Student: The target is a bacterial KANL3/Tex30 alpha/beta hydrolase-like domain-containing protein.

Target sequence: MRSAIAFARELGSDLPMLAGGKSMGGRMTSAAAAKGSVAGASEAADPAFDGVRGLVFLGFPLHASGKPSAERGEHLTAVRLPMLFLQGSRDRLGDLELLRPLCRRLGGRSTLHVVEGADHSFHMPKTAGRTDGEVLDELAITVNEWADRLPERAGP

Starting minibinder: MKKLTKDDLDTLKIFVPNVDESDVNLAVSYDKEEDIAFLNMIFRVNGLPIVFAEETDLSPEEVVRERLN

All structures and binding changes discussed here are a computational model's predictions rather than experimental observations.

What does I14W do to the binder?

Tutor: Predicted affinity falls sharply. Ile14, in the binder's first helix, rests against the target's Leu58, Leu136 and Leu139. With tryptophan there, the binder cannot be placed reliably on the target. The large, rigid ring is probably too bulky for this leucine patch. The starting design remains our reference.

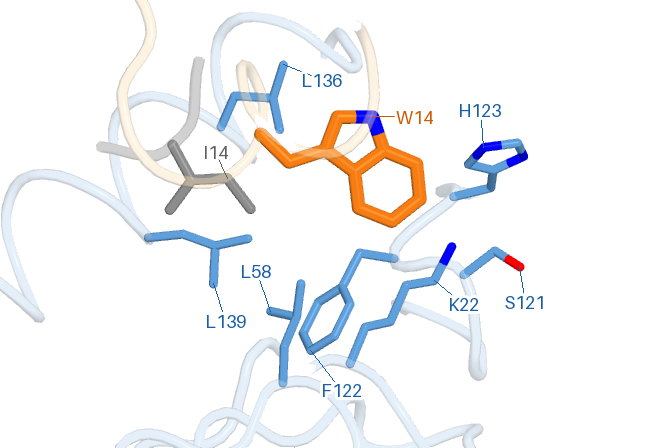
I14W, with the old side chain in gray, the new one in orange and target residues, including Leu58, Leu136 and Leu139, in blue. These views use one predicted model apiece and draw its polar contacts as dashes; only those that persist from model to model count as bonds in the text.

Student: What about I14L, R44F and E55K together?

Tutor: The modelled interaction gets weaker. Besides reshaping position 14, this variant removes the binder's Arg44, which hydrogen-bonds from the second strand to the backbone of target Leu11, and reverses a third-strand charge near target Met24. No dependable complex emerges, and no single mutation can be blamed.

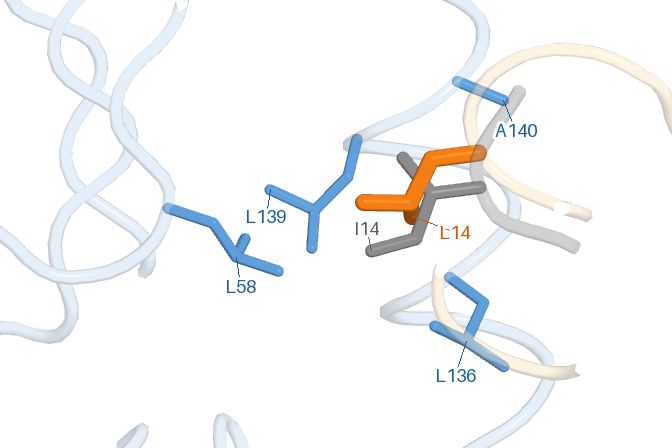
I14L beside target Leu58, Leu136 and Leu139.

Student: How does E54W fare?

Tutor: It is expected to be a weaker binder. Glu54, on the binder's third strand, only grazes the target's Lys22 and Gly25. The variant's placement is uncertain, but losing a negative charge near a lysine and adding bulk are both plausible costs.

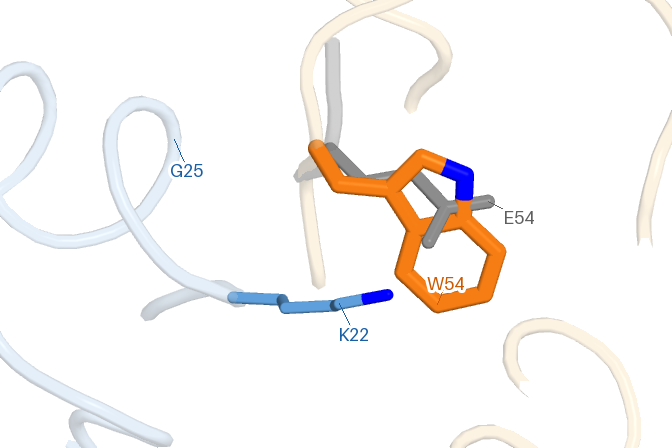
E54W near target Lys22 and Gly25.

Student: And F15Y with F38W and P49Y?

Tutor: Predicted affinity drops steeply. In the reference, binder Phe15 lies against target Val56 and Val143, binder Phe38 against target Met24, Gly25 and Met28, and binder Pro49 against target Leu15, Pro16 and Met17. Each mutation enlarges a side chain already in contact, so crowding seems likely, though there is no trustworthy structure to show where.

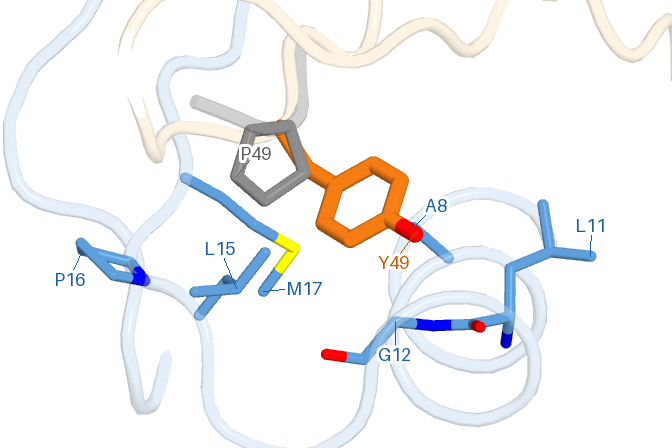
P49Y with target Ala8, Leu15, Pro16 and Met17.

Student: What happens with I14P?

Tutor: The modelled interaction weakens. Proline still meets the target's Leu136 and Leu139 but no longer reaches Leu58, and binder Arg44 loses its hydrogen bond. New contacts from the binder's Thr11 and Lys13 apparently fail to compensate. Proline may fill the patch too little and disturb the helix.

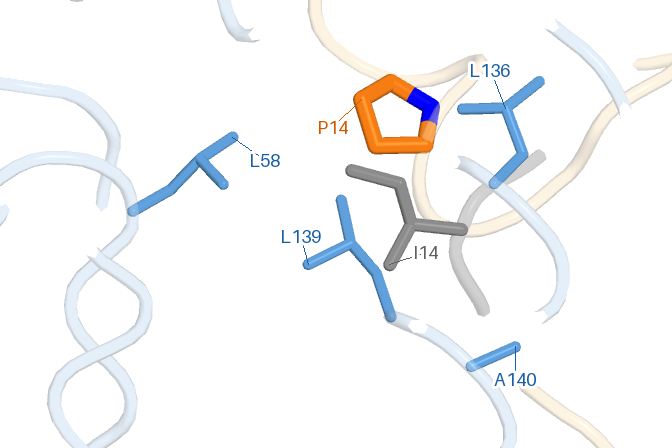
I14P facing target Leu58, Leu136 and Leu139.

Student: What about P49L?

Tutor: Predicted affinity rises, and this variant becomes the reference. On the binder's third strand, Leu49 keeps the backbone hydrogen bond with target Leu18 and adds one with target Pro16, while its side chain touches the target's Ala8, Leu15 and Met17. Leucine has the backbone NH that proline lacks, which probably lets the strand pairing extend. Elsewhere, binder Ile14 gains contact with target Val143.

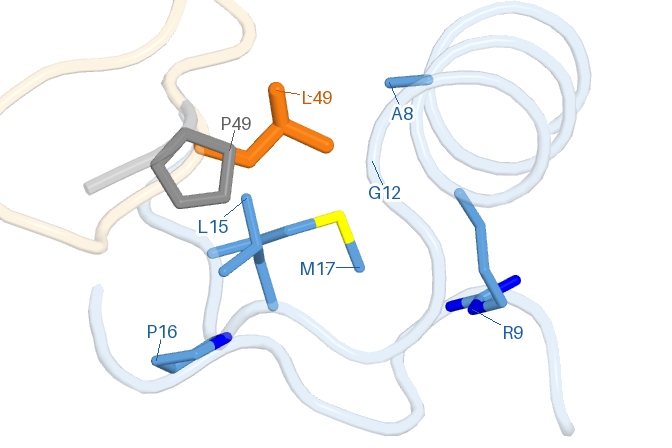
P49L among target Ala8, Leu15, Pro16 and Met17.

Student: With Leu49 carried forward, what does F52I do?

Tutor: Predicted affinity is essentially unchanged. Phe52, on the binder's third strand, covers the target's Gly20, Gly21, Lys22, Val56 and Leu58, whereas isoleucine just brushes the glycines. The binder's Thr11 and Phe15 pick up target Lys22 and Val56, respectively, which may offset the loss. The reference keeps Phe52.

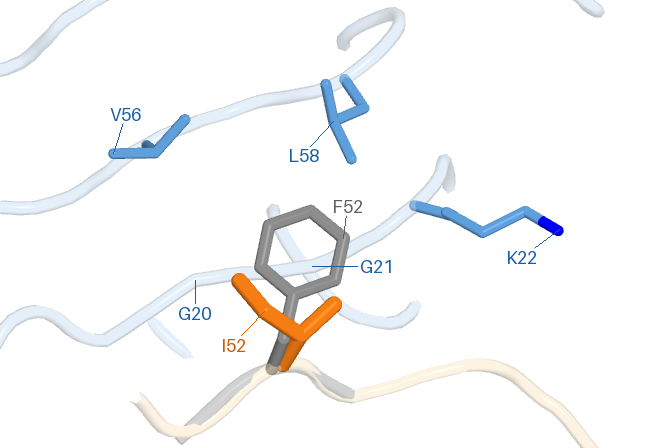
F52I with target Gly20, Gly21, Lys22, Val56 and Leu58.

Student: How about D7S, I14L and R65K?

Tutor: The modelled interaction stays about level, so none is kept. Binder Ser7 gains a hydrogen bond to target Lys22, while Leu14 holds the target's Leu58 and Leu139 but lets go of Leu136 and Val143. Position 65, in the binder's second helix, makes no lasting contact either way. Gains and losses may cancel.

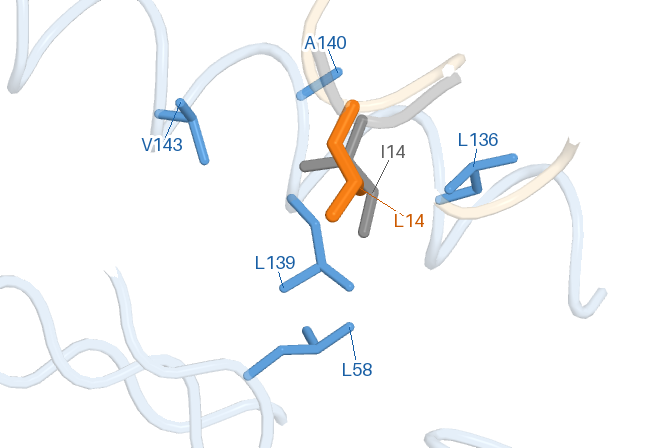
I14L alongside target Leu58, Leu136, Leu139 and Val143.

Student: What comes of T11Y, F15N and F52H?

Tutor: This is expected to be a much weaker binder. The binder's Phe15 and Phe52, which cover nonpolar target residues such as Val143, Val56 and Leu58, become more polar, and its small Thr11, near target Lys22, becomes bulky. No reliable arrangement results. Lost hydrophobic packing is a reasonable guess, but the effects cannot be separated.

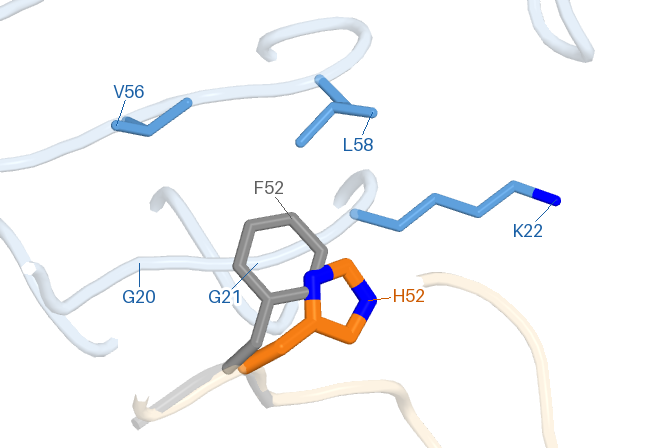
F52H near target Gly20, Gly21, Val56 and Leu58.

Student: And L26Y, E33V and G47N?

Tutor: Predicted affinity falls. The mutated sites explain little: before and after, binder position 26 skims target Phe7, position 33 has no stable contact, and loop position 47 skims target Leu15 and Pro16. The cost may be indirect, since binder Ile14 loses target Val143 and binder Leu49 loses target Leu15.

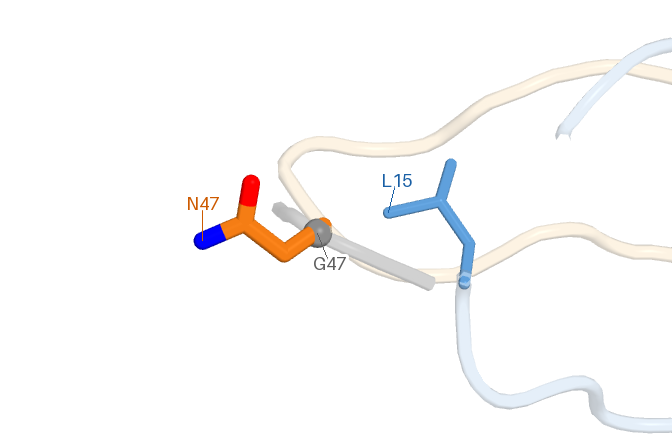
G47N next to target Leu15.

Student: What does D31E do?

Tutor: Predicted affinity hardly moves. Asp31, on the binder's first strand, lightly touches target Met28. The longer glutamate reaches the backbone of target Met1 and forms a hydrogen bond, but that brings no clear benefit here, and the reference stands.

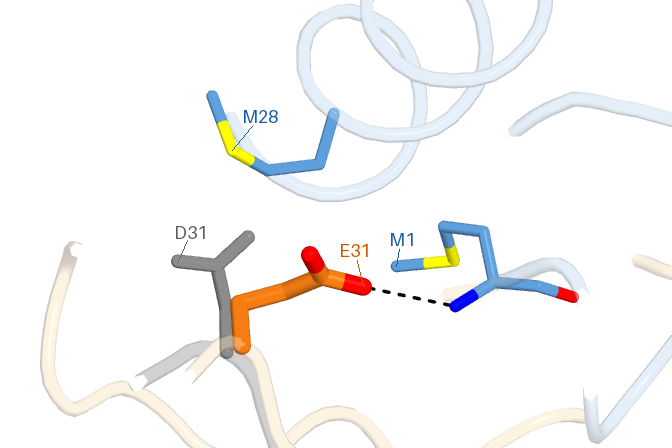
D31E with target Met1 and Met28.

Student: How does L49F compare?

Tutor: It is expected to bind about as well as the reference. Phenylalanine preserves the backbone hydrogen bonds with target Pro16 and Leu18, and trades the target's Ala8 for Leu11 and Gly12. That fits the idea that backbone pairing matters more here than the exact hydrophobic side chain. Leu49 stays.

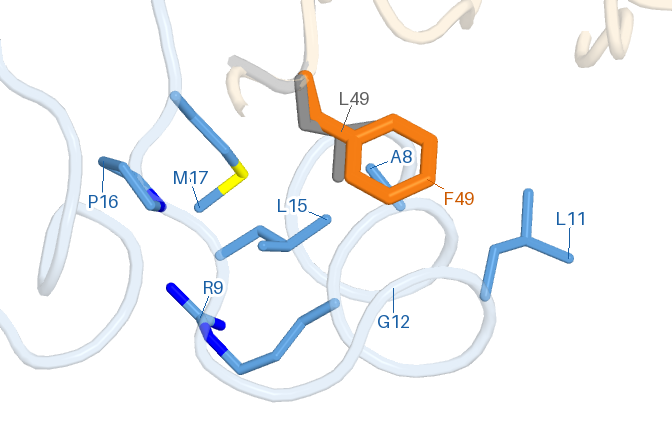
L49F among target Ala8, Leu11, Gly12, Leu15 and Met17.

Student: What about D31E, R44E and F52I together?

Tutor: The modelled interaction gets much stronger, and all three enter the reference. Binder Glu31 hydrogen-bonds to the backbone of target Met1, and Ile52 settles against the target's Gly20 and Gly21. Glu44 only grazes target Leu11 and Leu15, where arginine leaned on Leu15. Binder Thr11 gains a hydrogen bond to target Lys22, and target Leu18 now meets the binder's Phe15 instead of its Leu48 and Ile50.

D31E and F52I were each neutral alone, and R44E is never tested alone. The gain could come from that charge reversal or from the mutations jointly letting the binder sit differently.

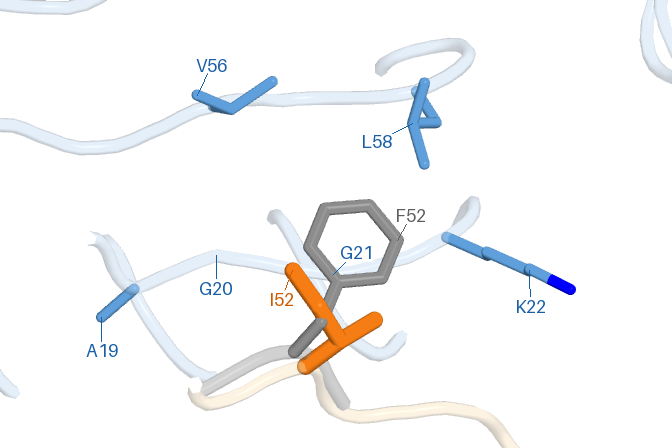
F52I beside target Ala19, Gly20, Gly21 and Lys22.

Student: From there, what does E31S do?

Tutor: Predicted affinity falls a long way. Serine is presumably too short to reach the backbone of target Met1, and the hydrogen bond disappears. Binder Phe15 also loses its contact with target Leu18 and its backbone hydrogen bond to target Asn144. In this setting, Glu31 seems to help hold the whole binder in position.

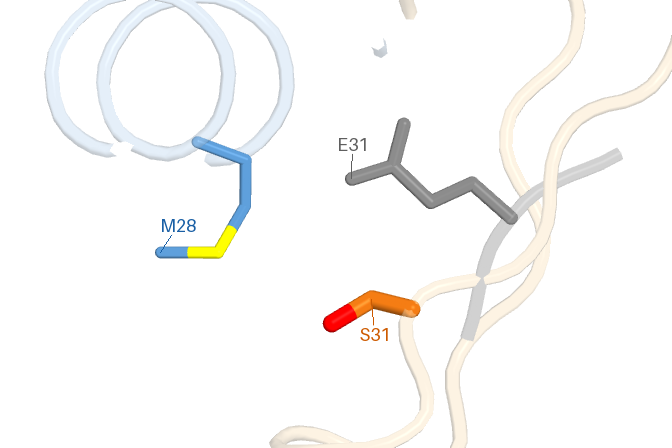
E31S near target Met28, with the old binder laid onto the new pose.

Student: And I52L?

Tutor: The modelled interaction is about as strong as before. Leucine sits on the target's Gly20 and Gly21 as isoleucine does, suggesting that either shape suits this surface. Binder Ile14 slips off target Leu58, and binder Glu54 off target Lys22, at no evident cost. The reference retains Ile52.

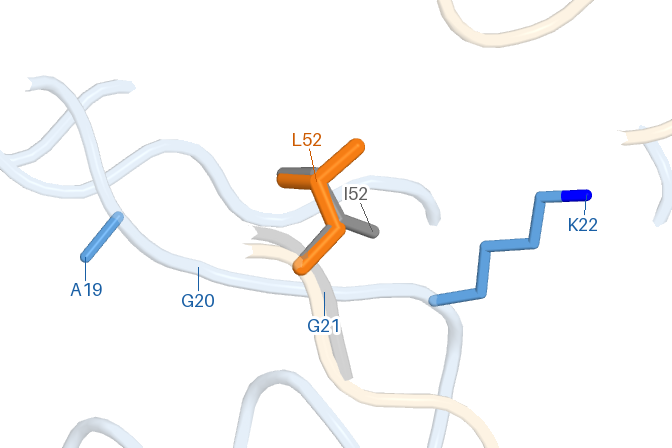
I52L with target Ala19, Gly20, Gly21 and Lys22.

Student: What happens with N18D?

Tutor: Predicted affinity holds steady. Neither asparagine nor aspartate in this binder loop keeps contact with the target, which is probably why the added charge matters little. The mutation is not adopted.

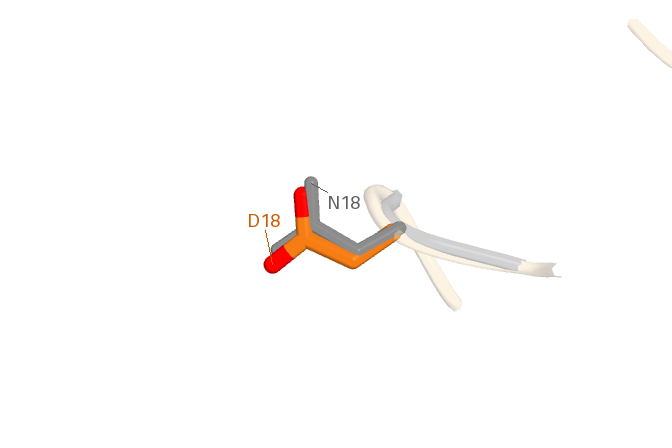
N18D, with no target residue close enough to be drawn.

Student: What happens with K2S?

Tutor: This is expected to be a stronger binder, and it becomes the reference. Position 2 lies in a loop at the binder's N-terminus, where neither lysine nor serine makes lasting contact with the target. The contacts therefore do not explain the gain. An effect of overall charge or local conformation is possible, but speculative.

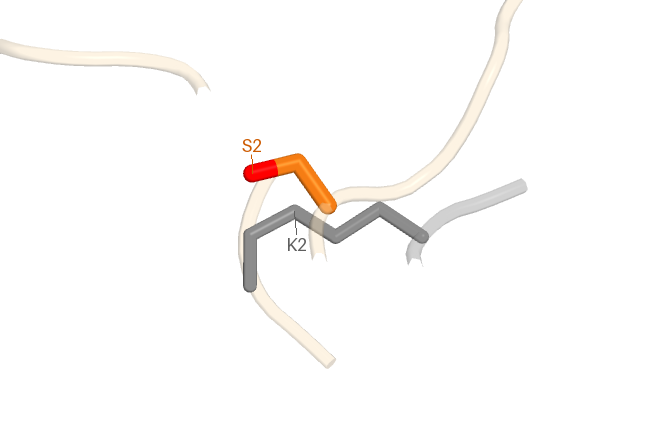
K2S, with no target residue near enough to appear.

Student: How does I52M fare?

Tutor: The modelled interaction gets far weaker. Methionine still lies on the target's Gly20 and Gly21 and also reaches Leu58, while binder Val51 loses target Met17. These shifts hardly account for so large a drop, and size alone is an unlikely cause, since phenylalanine matched isoleucine earlier. Perhaps the flexible, unbranched chain supports the strand less well.

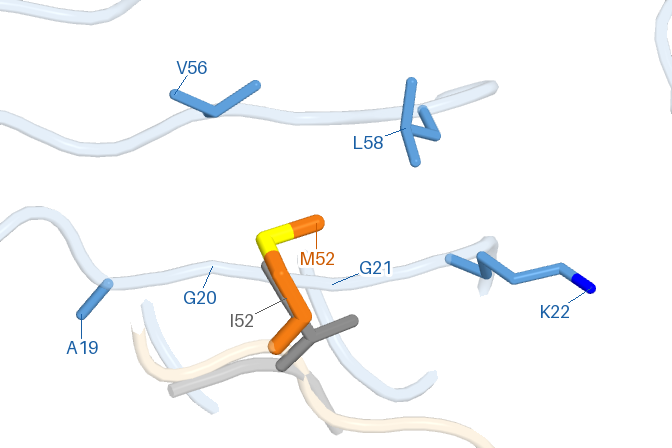
I52M facing target Gly20, Gly21, Val56 and Leu58.

Student: Which design comes out best overall?

Tutor: The one carrying K2S, D31E, R44E, P49L and F52I, whose predicted affinity is far above that of the start.

Final sequence: MSKLTKDDLDTLKIFVPNVDESDVNLAVSYEKEEDIAFLNMIFEVNGLLIVIAEETDLSPEEVVRERLN

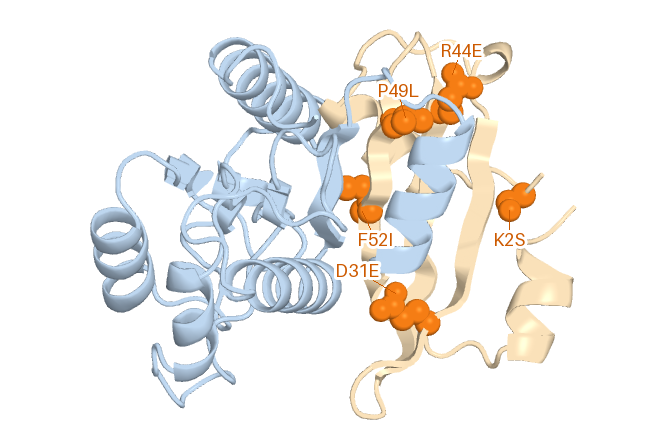
The whole final complex, with the target in pale blue, the binder in pale orange and side chains that differ from the start as orange spheres.

Student: So what does this target want from a binder?

Tutor: The predictions favor a binder strand whose positions 49, 51 and 53 pair with the backbone of target Pro16, Leu18, Gly20 and Lys22. Position 49 does best with a hydrophobic residue that offers a backbone NH, such as leucine or phenylalanine. Position 52 suits isoleucine or leucine over the target's glycines, with phenylalanine comparable in an earlier setting.

Around that strand, they favor nonpolar packing: binder Ile14 on the target's Leu58, Leu136 and Leu139, Phe15 on the target's Leu18, Val56 and Val143, and Phe38 and Ile42 on the target helices bearing Met28 and Phe7. They also favor glutamate at binder position 31, long enough to reach the backbone of target Met1, in combination with Glu44 and Ile52. Binder Ser2 helps for reasons that remain unclear.

In the binder, they argue against tryptophan or proline at 14, tryptophan at 54, methionine at 52 and serine at 31, and against making several interface hydrophobic residues larger or more polar at once.